Q: What surface does this 80-residue minibinder cover on its target, a cupin type-2 domain-containing protein from Thermococcaceae?

Target: MIVVKVGEAERIDNPHGVDVKKLIGMENVQILHVTLKPGEGLKKHATPVDAFLYVIKGKGMVEVGDEKEEVRKATLVYLPKEVPHSVENTGSLEMKFLVIKVG

Starting binder: GREEAERLWAQVQALLGSMAPYVDQLPSEEARERFRSLRAASADRERFVALPPEERRAILRASKELYLKHAPYGFLPPDR

A: It covers several strands and their neighboring loops. The binder's fourth helix lies against target Glu27, Val29 and Lys101, and the following loop reaches a largely hydrophobic pocket around target Val20, Leu32 and Leu42. All structures and outcomes here are computed predictions, with nothing measured.

Q: Binder Leu76, in that loop, rests on target Ala46, Thr47 and Pro48. Which direction does binding move with L76D?

A: Upward, in the prediction, making this the working design. Asp76 keeps the Thr47 contact, and binder Lys69 gains a backbone hydrogen bond to target Lys22. A negative charge may suit the nearby target Lys101.

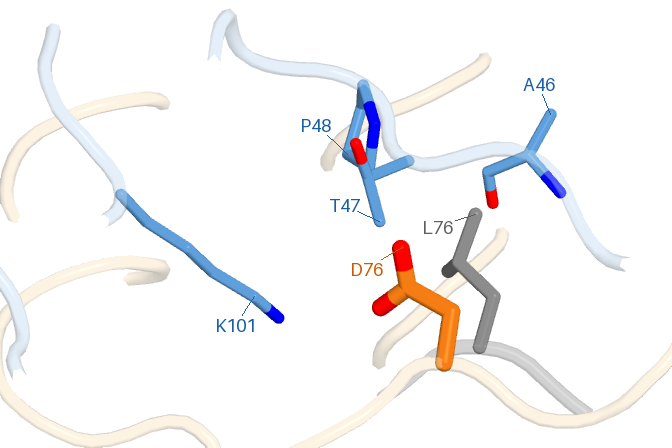
L76D beside target Thr47 and Lys101, with the old side chain gray, the new one orange and target residues blue. Only one of the repeated predictions is pictured each time, with dashes for its possible hydrogen bonds; the description keeps to bonds found in a majority of the models.

Q: In the binder's fourth helix, Leu66 has no steady contact, while Lys69 bonds to target Lys22 and pairs with Glu27. Asp76 touches target Thr47. Would L66M, K69R and D76L tighten or loosen the grip?

A: Loosen it, the model predicts. No reliable placement emerges. Undoing the aspartate may contribute, but the mutations aren't separated.

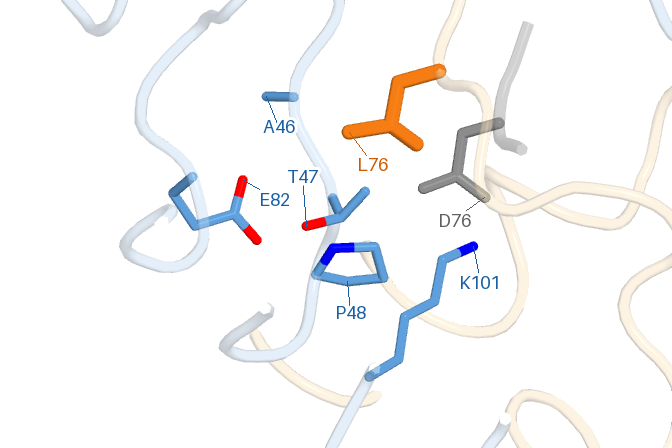
D76L near target Thr47, Pro48 and Lys101.

Q: Binder Glu65 touches target Glu27, Tyr73 lies along target Asp13 to Pro15, and Gly74 makes a backbone hydrogen bond to target Lys101. Do E65R, Y73F and G74L make it bind better?

A: No, predicted binding is worse. Arg65 still touches Glu27, but positions 73 and 74 disengage and Lys69 loses its salt bridge. The loop may need glycine's flexibility, though any of the three could contribute.

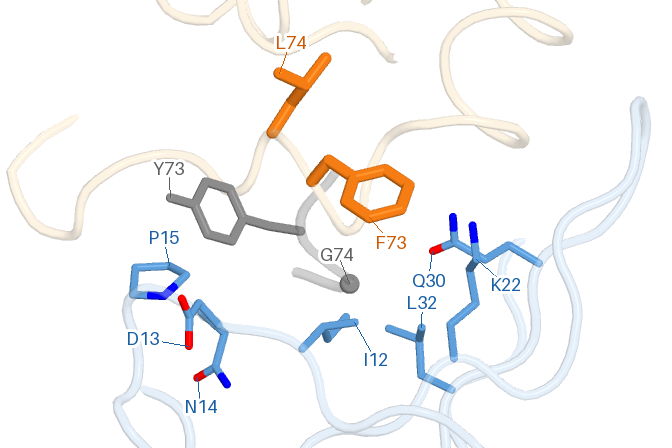
Y73F and G74L near target Asp13, Asn14 and Pro15.

Q: Ala71, in the binder's loop, only grazes target Lys22 and Gln30. Is A71G something I'd regret ordering?

A: Probably; predicted binding gets much worse. The binder has no dependable docked position. Such faint contacts don't explain that, but glycine may make the loop too mobile.

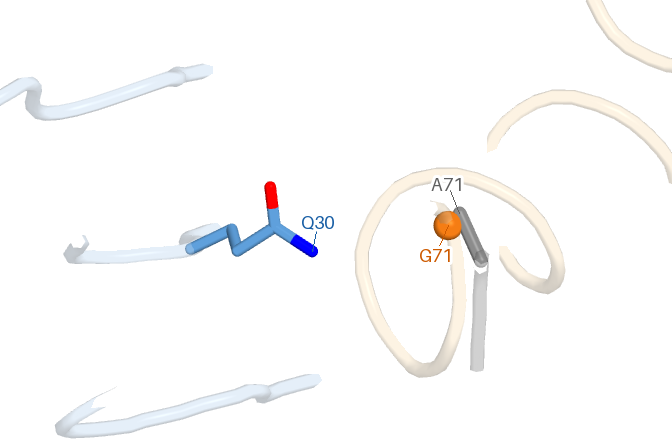
A71G beside target Gln30.

Q: Binder Tyr73 rests against target Asp13, Asn14 and Pro15. Tell me whether the Y73T variant gains or loses affinity.

A: Neither; computed affinity is about the same, and tyrosine stays. Threonine only brushes that stretch, but new contacts from binder Lys69 to target Met26 and binder Phe75 to target Pro15 may compensate.

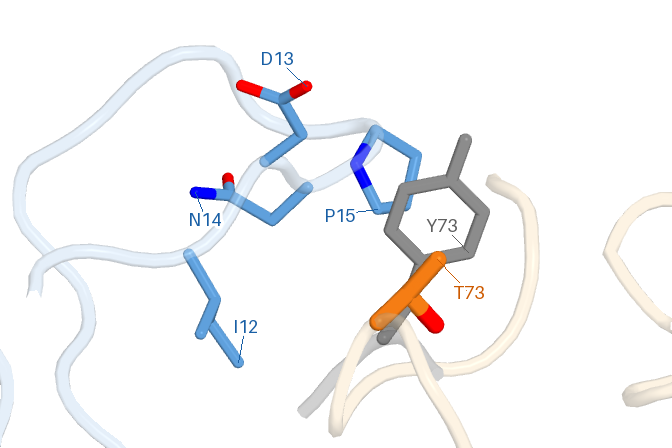
Y73T along target Ile12 to Pro15.

Q: Binder Phe75 sits among target His16, Val20, Leu32, Val34, Leu42 and Val99. Which way does binding move with F75I?

A: Sharply upward in the model, and this becomes the working design. Ile75 keeps those contacts and adds target His45. The smaller, branched side chain probably fits the pocket better, letting the loop settle.

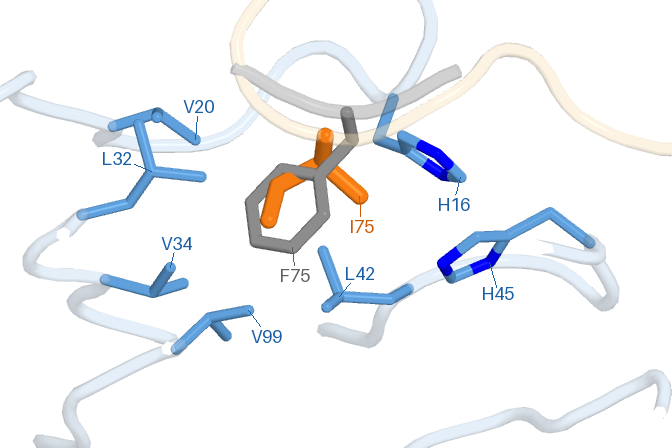
F75I among target His16, Val20, Leu32, Val34, Leu42, His45 and Val99.

Q: With Ile75 in that pocket, binder Lys69 meets target Lys22, Met26 and Glu27. Binder Asp76 now contacts target His16 and Thr47 and forms a salt bridge with Lys101. Would K69R, I75F and D76L tighten or loosen the grip?

A: Loosen it greatly, by prediction. Arg69 keeps lysine's contacts, but Phe75 slips out of the pocket and Leu76 moves to target Pro15. Losing both the hydrophobic anchor and the charge pair is the likely cost.

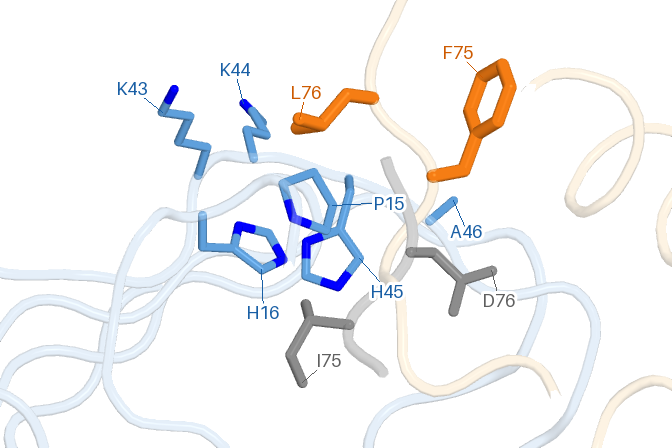
I75F and D76L near target Pro15 and His45, with the old binder laid onto the new pose.

Q: Binder Tyr73 now leans on just target Pro15. Does Y73A improve binding?

A: No, it is expected to bind worse. Alanine only skims the target loop, and binder Ile75 loses target Val34. A methyl group may be too small to brace the binder's loop.

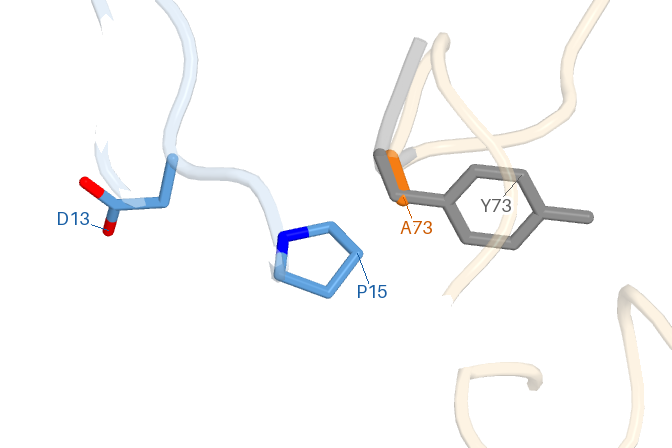
Y73A beside target Asp13 and Pro15.

Q: Further along the binder's loop, Pro78 touches target Pro15, His16 and Lys43. Would I regret ordering P78I?

A: Probably; modelled binding falls steeply. Ile78 only grazes target Lys44 and His45, and Ile75 loses part of its pocket. Proline's rigid ring plausibly holds this stretch in register.

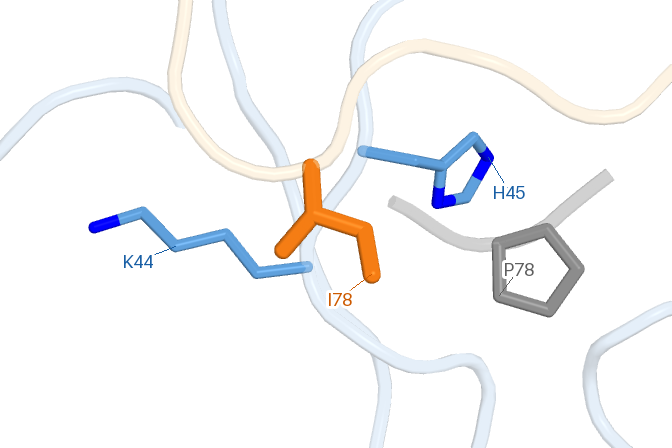
P78I near target Lys44 and His45, with the old binder laid onto the new pose.

Q: Binder Lys64, in the fourth helix, touches the target's terminal Gly103. Tell me whether K64V gains or loses affinity.

A: It loses a great deal of predicted affinity. No trustworthy complex forms. Valine is shorter, uncharged and less suited to helices, and any of these might matter.

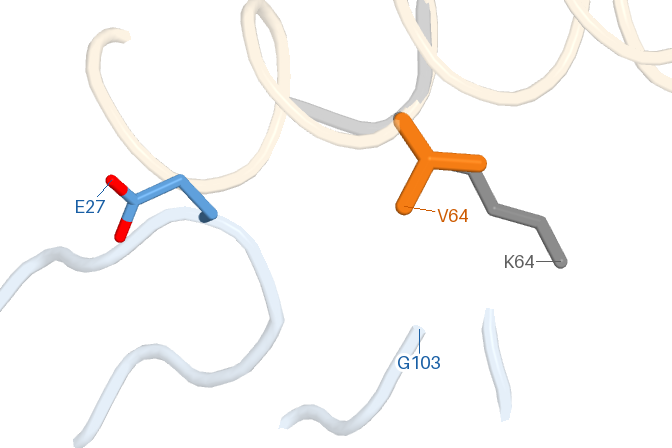
K64V near target Glu27 and Gly103, with the variant laid onto the earlier pose.

Q: Binder Asp76 meets target His16 and Thr47 and pairs with Lys101. Which direction does binding move with D76F?

A: Far downward, as computed. The binder's placement becomes uncertain. Phenylalanine cannot make the salt bridge and may crowd the site.

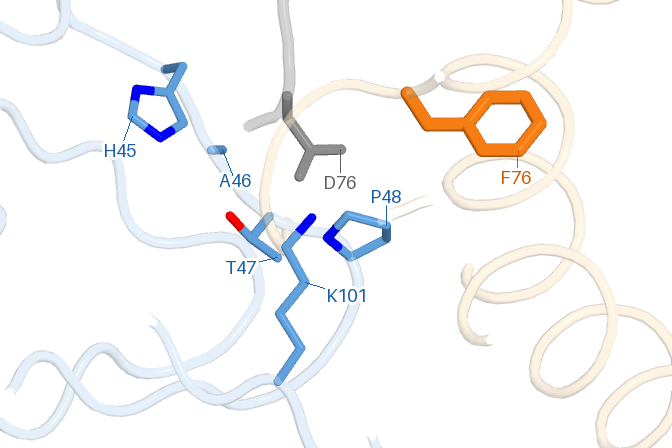
D76F near target Thr47 and Lys101, with the variant laid onto the earlier pose.

Q: Binder Lys69 meets target Lys22, Met26 and Glu27, Pro72 brushes target Ile12 and Asp13, and Gly74 bonds to target Lys101. Would K69R, P72I and G74F tighten or loosen the grip?

A: Loosen it considerably, in the prediction. Arg69 keeps the same partners and Ile72 rests on Ile12, but Phe74 lacks the Lys101 bond and Ile75 loses target Leu32, Val34 and Val99. Together, the loop mutations probably unseat the anchor.

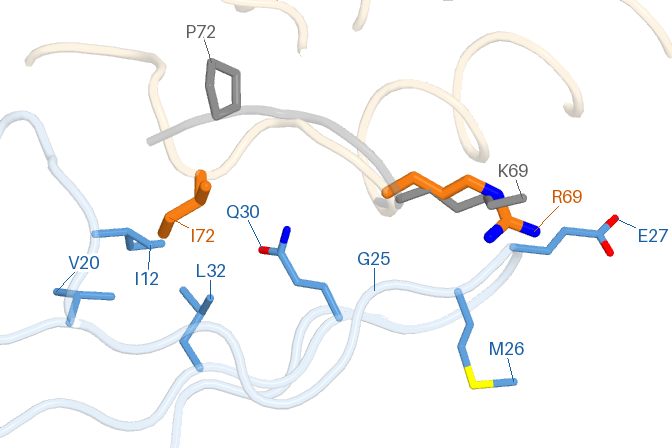
K69R and P72I near target Ile12, Met26 and Glu27.

Q: Given Lys69's contacts with target Lys22, Met26 and Glu27, does K69F make the binder bind better?

A: No, predicted binding is much worse. Phe69 keeps them and adds target Gly25, while binder Leu68 loses target Val29. The contacts hardly explain the drop; removing a positive charge near Glu27 might.

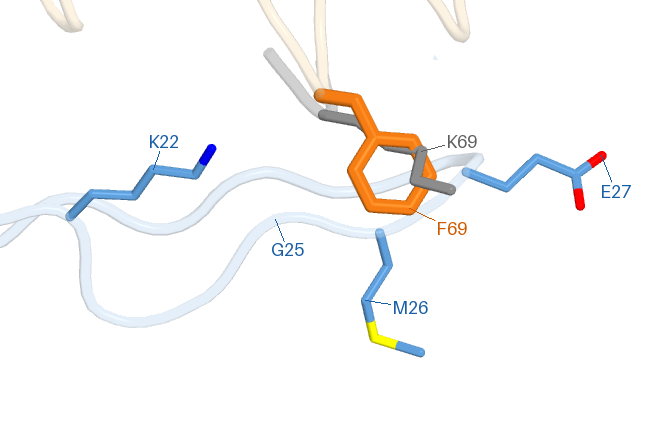
K69F beside target Lys22, Gly25, Met26 and Glu27.

Q: Gln11, in the binder's first helix, hydrogen-bonds to target Lys81. Lys69 lies against target Met26 and Glu27, and Ala71 grazes target Gln30. Is Q11E with K69L and A71G an order I'd regret?

A: Probably; computed binding gets far worse. No clear arrangement emerges. A71G was harmful alone in an earlier design, but its share here is unknown.

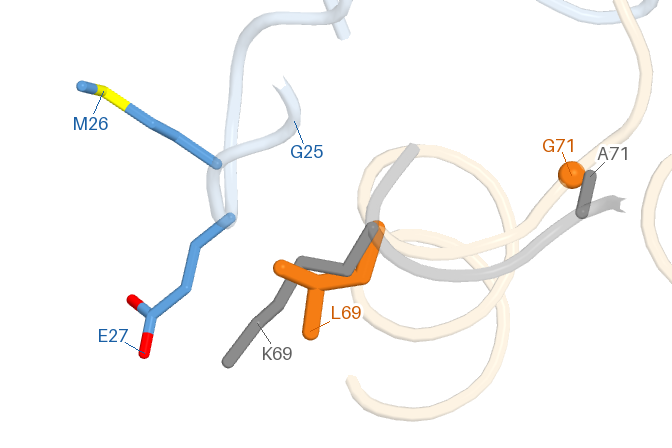
K69L and A71G near target Gly25, Met26 and Glu27.

Q: Binder Lys69 sits by target Glu27, Gly74 bonds to target Lys101, and Ile75 fills the pocket. Tell me whether the K69Q, G74V and I75V variant gains or loses affinity.

A: It is predicted to lose heavily. The model cannot place it reliably. Lost charge, a restricted backbone and a smaller anchor are all possible causes.

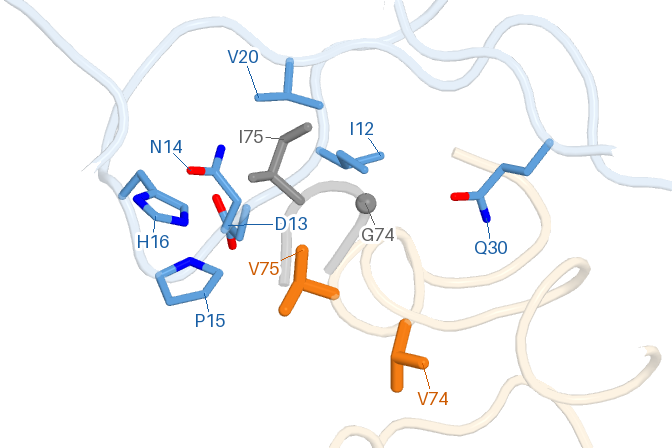
I75V and G74V near target Pro15, His16 and Val20, with the variant laid onto the earlier pose.

Q: Binder Lys69 touches target Met26 and Glu27, Ala71 brushes target Gln30, and Tyr73 covers target Pro15. Where does binding go with K69I, A71H and Y73L?

A: Steeply downward in the model. The replacements keep those contacts, yet Ile75 loses target Val34 and Val99. A shifted anchor or the missing charge could be responsible.

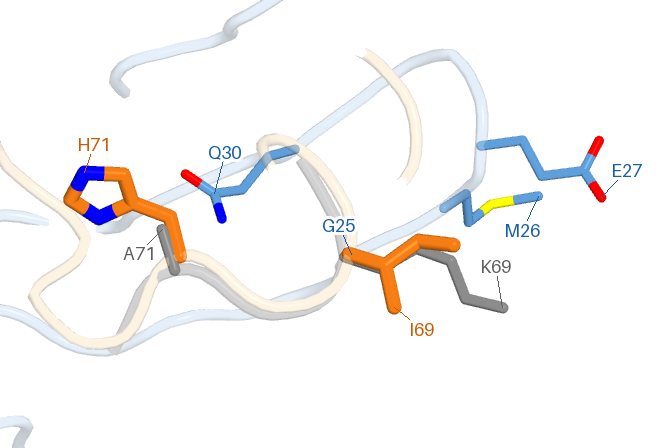
K69I and A71H near target Met26, Glu27 and Gln30.

Q: Binder Gly74 has that backbone bond to target Lys101. Would G74W tighten or loosen the grip?

A: Loosen it greatly, as modelled. Trp74 reaches target Asn14, Pro15, His16, Val20 and Leu42, but the bond disappears, and binder Tyr67, Tyr73 and Ile75 each lose contact area. The large ring seems to compete with its neighbors for the same surface.

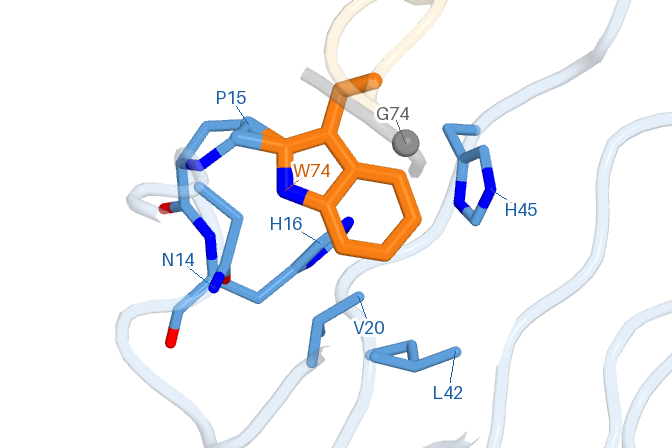
G74W near target Pro15, His16, Val20 and Leu42, with the old binder laid onto the new pose.

Q: Binder Gly1 has no steady contact, Lys69 meets target Lys22, Met26 and Glu27, and Tyr73 rests on target Pro15. Do G1S, K69R and Y73F make it bind better?

A: Yes, predicted binding goes up, and all three enter the working design. The contacts are unchanged, so they don't explain the gain. Arginine preserves the charge and phenylalanine the ring, but no single mutation can be credited.

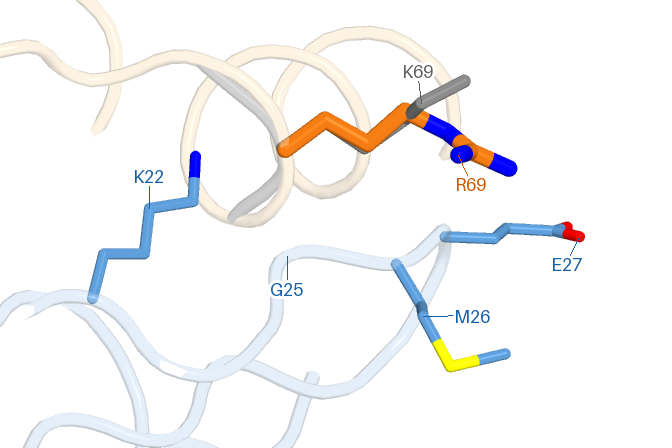
K69R beside target Lys22, Gly25, Met26 and Glu27.

Q: Which design comes out best overall?

A: That one, carrying G1S, K69R, Y73F, F75I and L76D. It is predicted to bind far better than the start, with a confidently modelled interface.

Final binder: SREEAERLWAQVQALLGSMAPYVDQLPSEEARERFRSLRAASADRERFVALPPEERRAILRASKELYLRHAPFGIDPPDR

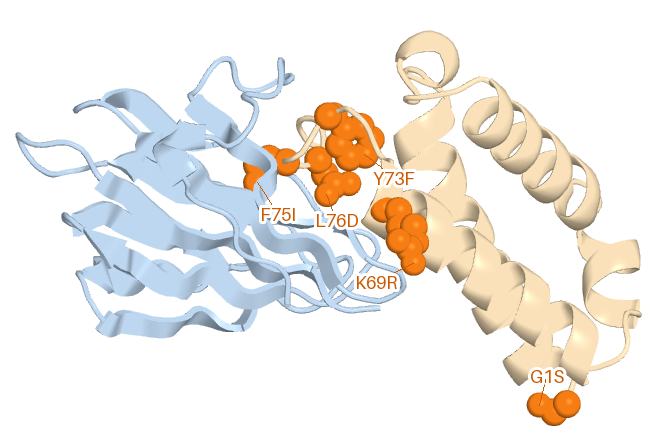
The final complex, with the target pale blue, the binder pale orange and side chains that differ from the start as orange spheres.

Q: What does this target want from a binder?

A: The predictions favor isoleucine at binder position 75 for the hydrophobic pocket, flanked by Gly74 and Asp76, which both engage target Lys101. They favor keeping Ala71 and Pro78, probably for loop shape. An aromatic ring at 73 suits target Pro15, though threonine was tolerated in an earlier design. On the binder's helix, Lys64, Tyr67 and Leu68 supply packing, and a long, positive side chain is preferred at 69, near target Glu27.

They argue against bulk at 74, phenylalanine at 75, hydrophobic replacements at 69 or 76, valine at 64, glycine at 71, alanine at 73 and isoleucine at 78. Extra contacts appear to be a poor trade when they disturb Ile75 in its pocket.